# Fitting a nanobody to a loop-rich site on histidinol-phosphatase

This site on a bacterial histidinol-phosphatase mixes aromatic rings, charged side chains and exposed backbone across loops and a short stretch of helix. A binder must cover the greasy surfaces while giving any polar group it buries a partner.

Target sequence: MTSYHVHSRWSDGAATIEEIVREAERLGLEEIGISDHLVLYPYGSHIEWSMPVDRLGEYVDEVLAASRFARSARVRLGIEVDYLPETIESVRELLRPYPFDYVIGSVHFIDGFPVDEHRRYWDTLSPEMVNETWRGYYARVADMARSRVFDIAAHLDLPKKFGHSPTADLSEEVHAVLDAVAASDMAIEINTSGWHQPANEAYPAPWIIRAARSREVPIVITADAHNPKYLIRGYGDAHKLAREAGHTAVARYHLRKRLSVPI

Starting nanobody (VHH): EVQLQESGGGLVQAGGSLRLSCAASGRTDSILHMGWFRQAPGKEREFVAEILGGGGFTYYADSVKGRFTISRDNAKNTVYLQMNSLKPEDTAVYYCAASSKPLDDADYWGQGTQVTVSS

Modelled complex:
Amino acid sequence: MTSYHVHSRWSDGAATIEEIVREAERLGLEEIGISDHLVLYPYGSHIEWSMPVDRLGEYVDEVLAASRFARSARVRLGIEVDYLPETIESVRELLRPYPFDYVIGSVHFIDGFPVDEHRRYWDTLSPEMVNETWRGYYARVADMARSRVFDIAAHLDLPKKFGHSPTADLSEEVHAVLDAVAASDMAIEINTSGWHQPANEAYPAPWIIRAARSREVPIVITADAHNPKYLIRGYGDAHKLAREAGHTAVARYHLRKRLSVPI
Amino acid sequence: EVQLQESGGGLVQAGGSLRLSCAASGRTDSILHMGWFRQAPGKEREFVAEILGGGGFTYYADSVKGRFTISRDNAKNTVYLQMNSLKPEDTAVYYCAASSKPLDDADYWGQGTQVTVSS
């Protein structure tokens, strides 16, 4: 059992890397990955919930140091990076010198629209504008996949977080995302944190998990844990979703190489 | 620290227009949201408009939607509030605000600029 989508105090998590590793070992995890936020925002602002971009090397050093103290769990070096078209090439260069095991890609902004920051930015949209925002989101996720910077696509249907579902059929947009993910040899995550949001559903919806299976897109089960008590929250239900969609394996990572492990 | 300097307030007749400016200086990398609040005499401060980062995303209070336009010049770290079709009810001290988070509670405030709309 692994947990790869985990935040420490380096970004917006509650605990130190050492505390996270201790909890992973107490839970008997085979692997624990640290994957704090890195946002290179194009307009000069530092995103408060991101690690300081100029301290990336210190983050890496601390994760690698934790693997020397771990006794029973393998510690993996991960990162959750925001895809922004304006800065993705700079991000590619920032990551290059470090021995990441895996890189999670996320879309939290669409041309300045903050997808999951506050429900009020969605509440004022007409149903048609909700649909257009969803279309823009899926288009951006497909572009993220095509960049080939990332190994794992995060929370594919994040815009549902506050309960704003599209009224249009966006199946073609989702298929385009999954085609781009498959063509770029990426995995998707089944993210259990969505069950604890107004959406009350894992990311992504079950039909998307099935569509990923039909394209042989690998999966990773994650909790998006911001507190060590949640490292494997909802994993039982997520395993059930994966099996019901026909997935027989989950992905693990070492130095950007994917290994398929039976479930 | 961030300092916010407002300008552009004044007296205008109902139906008229004013443009407010707010220049940010100092540690401007610590702010993502900029916008405006206002406070009329004897009333609580109320949200007016917000603009996020360098993107074009804007958010308005219902009372000003369609009449006010917020914009931002990222090169100057300056935010503008174009106020059209002004009403006596728009009379207030207008405060520039900035934050790393949505402007429910701002980290930094300007000193305010008076807008008076005569009937």

Numbering is sequential along each chain, and changes are always to the binder. All structures and effects are computed from models of the interface, not measured. Each variant is built on, and compared with, the working design, meaning the best so far.

## CDR1 and CDR2 against the target's loops

Asp29 in CDR1 makes a backbone-to-backbone hydrogen bond with target His46, and Leu52 in CDR2 rests on target Pro114. Could Asp29Phe + Leu52Ile tighten the predicted hold?

Result: No, the modelled hold is far looser. No reliable pose emerges, so the contacts cannot show which change is responsible.

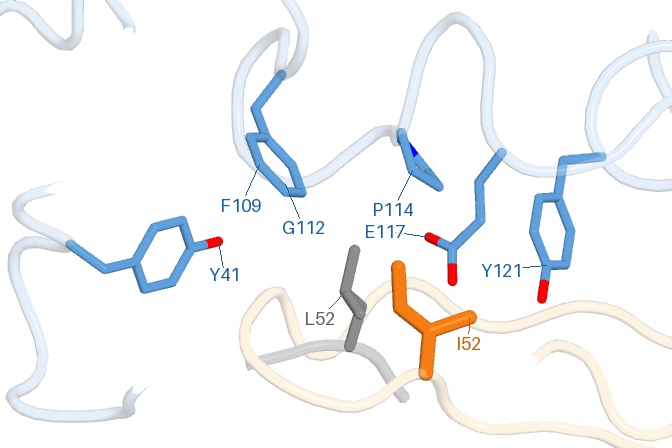
Leu52Ile near target Pro114 and Tyr121, with the old side chain gray, the new one orange and target residues blue. Throughout, dashed lines are the polar contacts of just the one model drawn; the discussion ignores those that don't recur across predictions.

His33 in CDR1 hydrogen-bonds to target Glu117, while Phe57 in CDR2 covers target Gly112, Phe113, Pro114 and Tyr121. Does His33Trp + Phe57Ala outperform the working design in predicted binding?

Result: It underperforms badly, with no trustworthy placement. Losing a broad ring or crowding a polar contact could each be the cause.

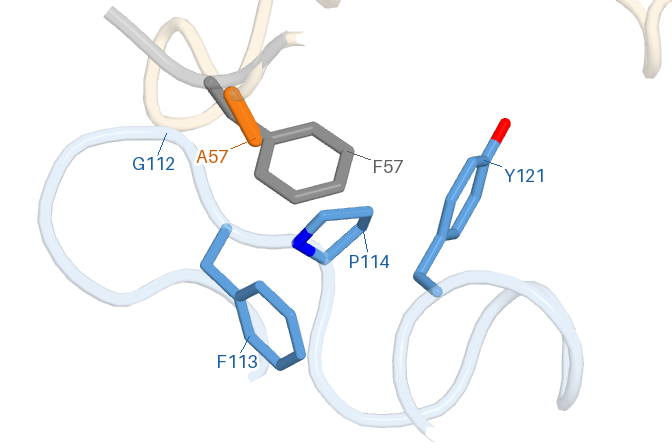
Phe57Ala with target Gly112, Phe113, Pro114 and Tyr121.

## Around target Tyr41 and Arg120

Gly53 in CDR2 grazes target Tyr41, and Asp104 in CDR3 forms a salt bridge with target Arg120. Is Gly53Met + Asp104His likely to gain or lose affinity?

Result: It is likely to lose affinity. Met53 finds no stable partner, and His104 only brushes target His118 and Arg120. The salt bridge seems to be given up for little in return.

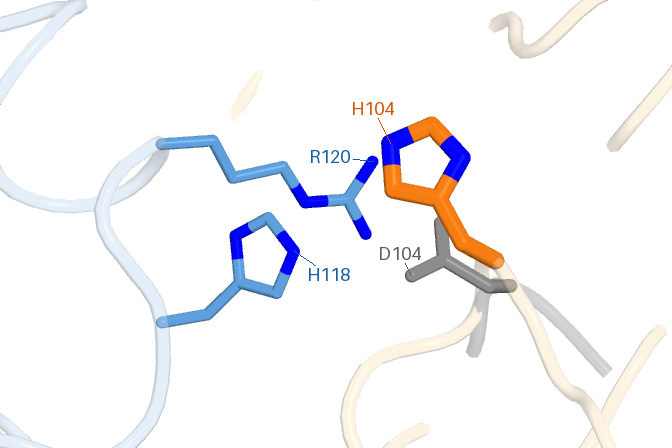
Asp104His with target His118 and Arg120.

Leu32 in CDR1 lies against target Tyr41 and Ile47, and Tyr59 in CDR2 against target Arg120, Tyr121 and Thr124. Does Leu32Ser + Tyr59Val raise predicted binding?

Result: It lowers it. Ser32 just skims target Ser45, and binder Asp29 loses its backbone bond. Val59 reaches the same residues as tyrosine but probably covers them less fully.

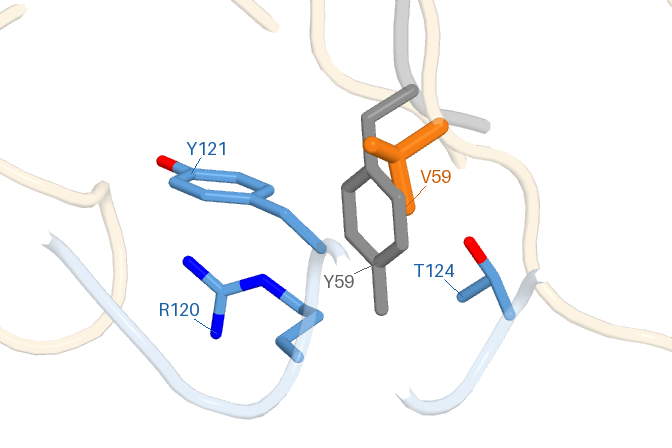
Tyr59Val with target Arg120, Tyr121 and Thr124.

## CDR3 and position 53

In CDR3, Ser100 touches and hydrogen-bonds to target Glu48, while Pro102 sits against target Glu117 and Tyr121. Is Ser100Pro + Pro102Val expected to enhance or reduce affinity?

Result: It is expected to enhance it, and both changes are kept. Pro100 still touches Glu48, without the hydrogen bond. Val102 meets target His118 and Tyr121 and forms a backbone hydrogen bond to Glu117. Valine has the backbone NH that proline lacks, which may explain the gain.

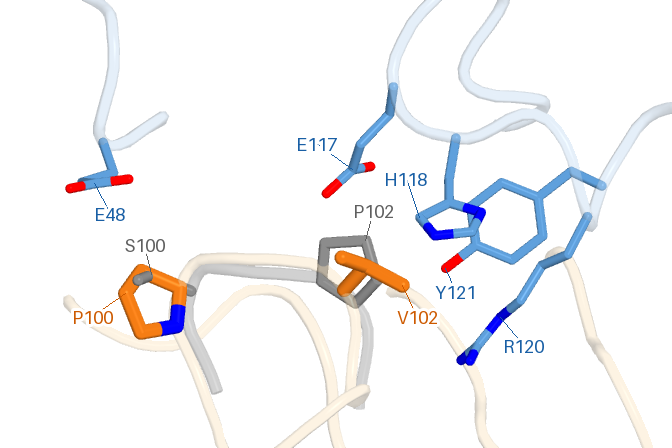
Ser100Pro + Pro102Val with target Glu48, Glu117, His118 and Tyr121.

Gly53 now makes a backbone hydrogen bond to target Tyr41, and Asp104 still pairs with target Arg120. Could Gly53Val + Asp104Leu give a tighter modelled hold?

Result: Yes, the predicted hold is tighter, and both changes are carried forward. Val53 keeps the backbone bond and adds contact with target Tyr43. Leu104 lies against target His118 and Arg120, as framework Phe47 also reaches Arg120. Added nonpolar contact apparently outweighs the lost salt bridge.

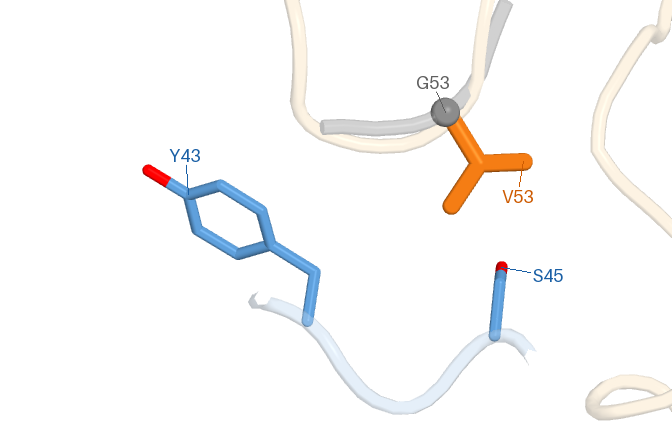
Gly53Val with target Tyr43 and Ser45.

## Target Tyr41 to Ile47 and the neighboring loop

Leu52 rests on target Pro114, and Val53 engages target Tyr41 and Tyr43. Is Leu52Phe + Val53Leu predicted to outperform the working design?

Result: No, it falls far short and yields no dependable pose. Enlarging adjacent side chains may overfill the space.

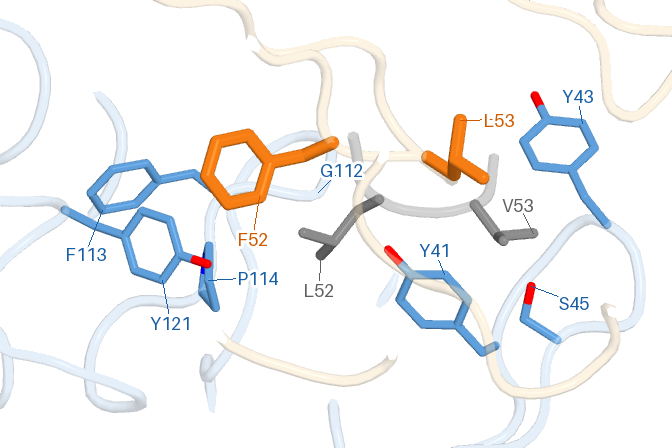
Leu52Phe + Val53Leu with target Tyr41, Tyr43 and Pro114.

Leu32 now contacts target Tyr41, Ile47 and Phe109, while Tyr59 lies along target Arg120, Tyr121 and Thr124. Would Leu32His + Tyr59Val be expected to gain or lose affinity?

Result: A loss is expected. His32 gains a hydrogen bond to the backbone of target His46 but leaves Phe109, and Val59 leaves Thr124. Binder Ile31 and Val53 also lose their backbone bonds. Both variants with Val59 fare worse, which casts suspicion on it, though position 32 changes each time too.

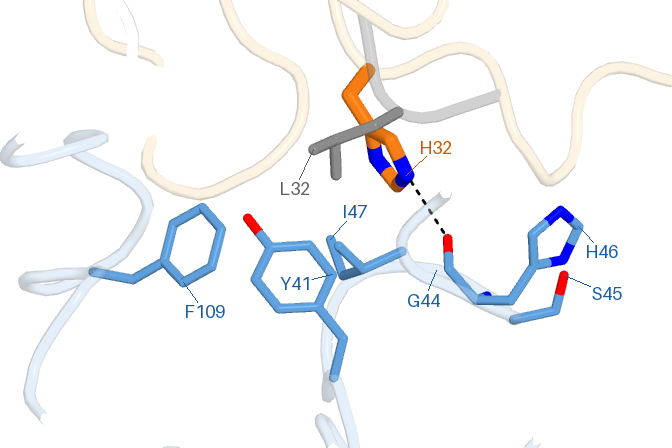
Leu32His with target Tyr41, His46, Ile47 and Phe109.

Ile31 in CDR1 hydrogen-bonds through its backbone to target Ser45, and Leu32 contacts target Tyr41, Ile47 and Phe109. Does Ile31Val + Leu32Thr raise computed binding?

Result: It does, and both changes join the working design. Val31 keeps the backbone bond, while Thr32 touches the target only lightly. Binder Leu52 gains contact with target Tyr121, but Val53 loses its backbone bond and other packing is lost. The contacts do not readily explain the improvement.

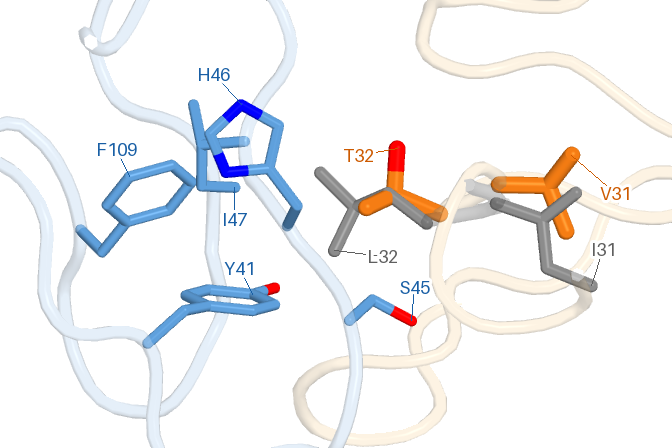
Ile31Val + Leu32Thr with target Tyr41, Ser45 and Ile47.

Leu52 now sits against target Pro114 and Tyr121, and Phe57 against target Gly112 and Phe113. Should Leu52Phe + Phe57Leu enhance or reduce modelled affinity?

Result: A sharp reduction is predicted, with no credible pose. The swap preserves composition, suggesting that where the ring sits matters.

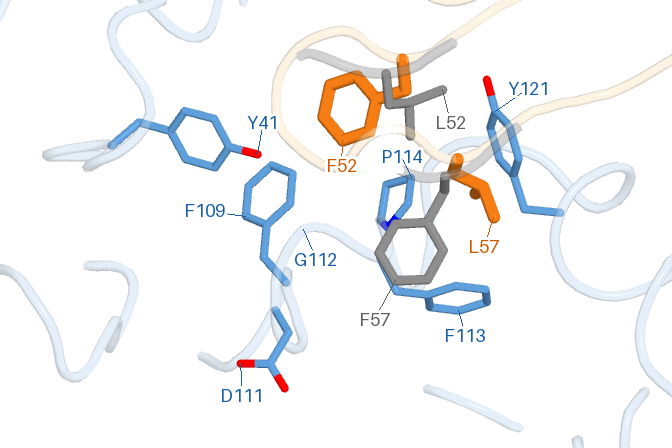
Leu52Phe + Phe57Leu with target Gly112, Phe113, Pro114 and Tyr121.

Asp29 and Val31 make backbone hydrogen bonds to target His46 and Ser45, respectively. Could Asp29Leu + Val31Thr strengthen the predicted hold?

Result: No, the computed hold is much weaker and the placement uncertain. Side chains can shape a loop even when its backbone makes the contacts, so these changes may distort CDR1.

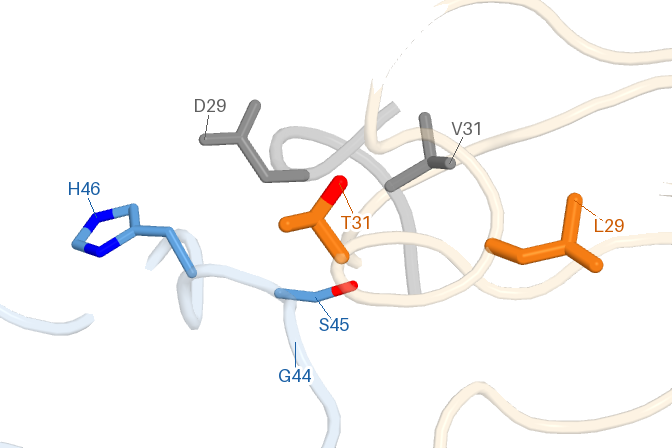
Asp29Leu + Val31Thr with target Gly44, Ser45 and His46.

## Target Glu117 to Tyr121 and the interface edges

Thr28 in CDR1 grazes target Ser45. Val102 hydrogen-bonds to target Glu117 and nestles among it, His118, Arg120 and Tyr121. Does Thr28Gln + Val102Tyr outperform the working design in modelled binding?

Result: It underperforms by a wide margin, without a reliable pose. Tyrosine may be too large for the space valine fills.

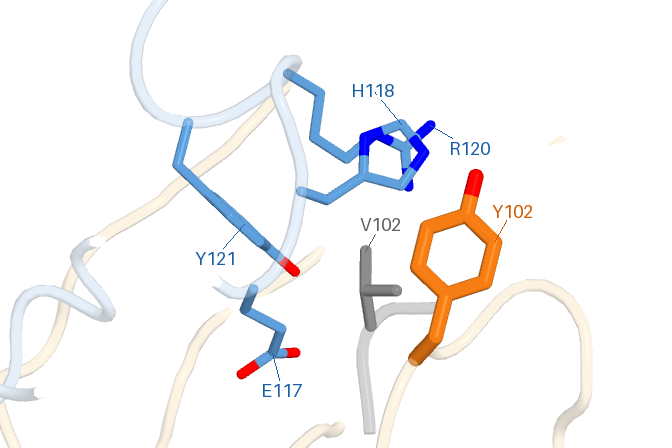
Val102Tyr with target Glu117, His118, Arg120 and Tyr121.

Glu50 in CDR2 forms a salt bridge with target Arg120, and both touches and hydrogen-bonds to target Tyr121. Nearby Gly54 skims target Tyr41, Tyr43, Asp111 and Gly112. Is Glu50Tyr + Gly54Ile likely to gain or lose affinity?

Result: A large loss is likely, and no convincing complex forms. Tyrosine cannot supply the charge, and isoleucine may not fit where glycine does.

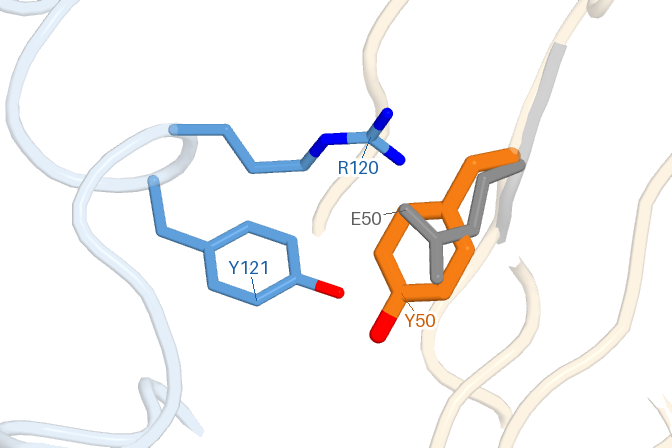
Glu50Tyr with target Arg120 and Tyr121.

Glu50 pairs with target Arg120 and Tyr121, while Leu103 in CDR3 only brushes Arg120. Does Glu50Asp + Leu103Ile raise predicted binding?

Result: It lowers it greatly, leaving the pose unresolved. Aspartate keeps the charge but may be too short, although Ile103 could also contribute.

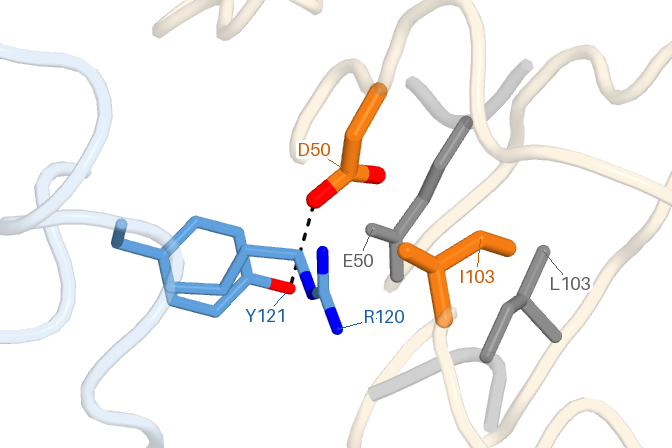
Glu50Asp + Leu103Ile with target Arg120 and Tyr121.

## What this target wants

The best design carries Ile31Val + Leu32Thr + Gly53Val + Ser100Pro + Pro102Val + Asp104Leu. Its predicted binding is far better than the starting nanobody's, and its interface is modelled with confidence.

Final sequence: EVQLQESGGGLVQAGGSLRLSCAASGRTDSVTHMGWFRQAPGKEREFVAEILVGGGFTYYADSVKGRFTISRDNAKNTVYLQMNSLKPEDTAVYYCAASPKVLLDADYWGQGTQVTVSS

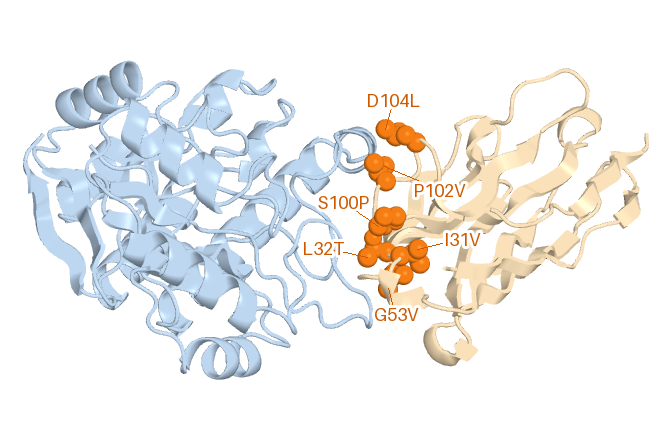
The final complex, with the target pale blue, the binder pale orange and changed side chains as orange spheres.

The predictions favor a few polar anchors on the binder: Glu50 reaching target Arg120 and Tyr121, His33 and the backbone of Val102 bonding to target Glu117, and the backbones of Asp29 and Val31 meeting target His46 and Ser45.

Around these, they favor rings at Phe57, over target Gly112 and Phe113, and at Phe47 and Tyr59, against target Arg120. Modest nonpolar side chains complete the fit: Leu52 on target Pro114 and Tyr121, Val53 on Tyr43, Pro100 on Glu48, and Val102 and Leu104 on His118. The small Thr32 suffices in CDR1.

The models argue against aromatic bulk at binder positions 52 and 102, longer side chains at 53, hydrophobic replacements for Asp29, and giving up Glu50, Phe57 or Tyr59. Every change was tried in a pair, so these preferences remain inferences.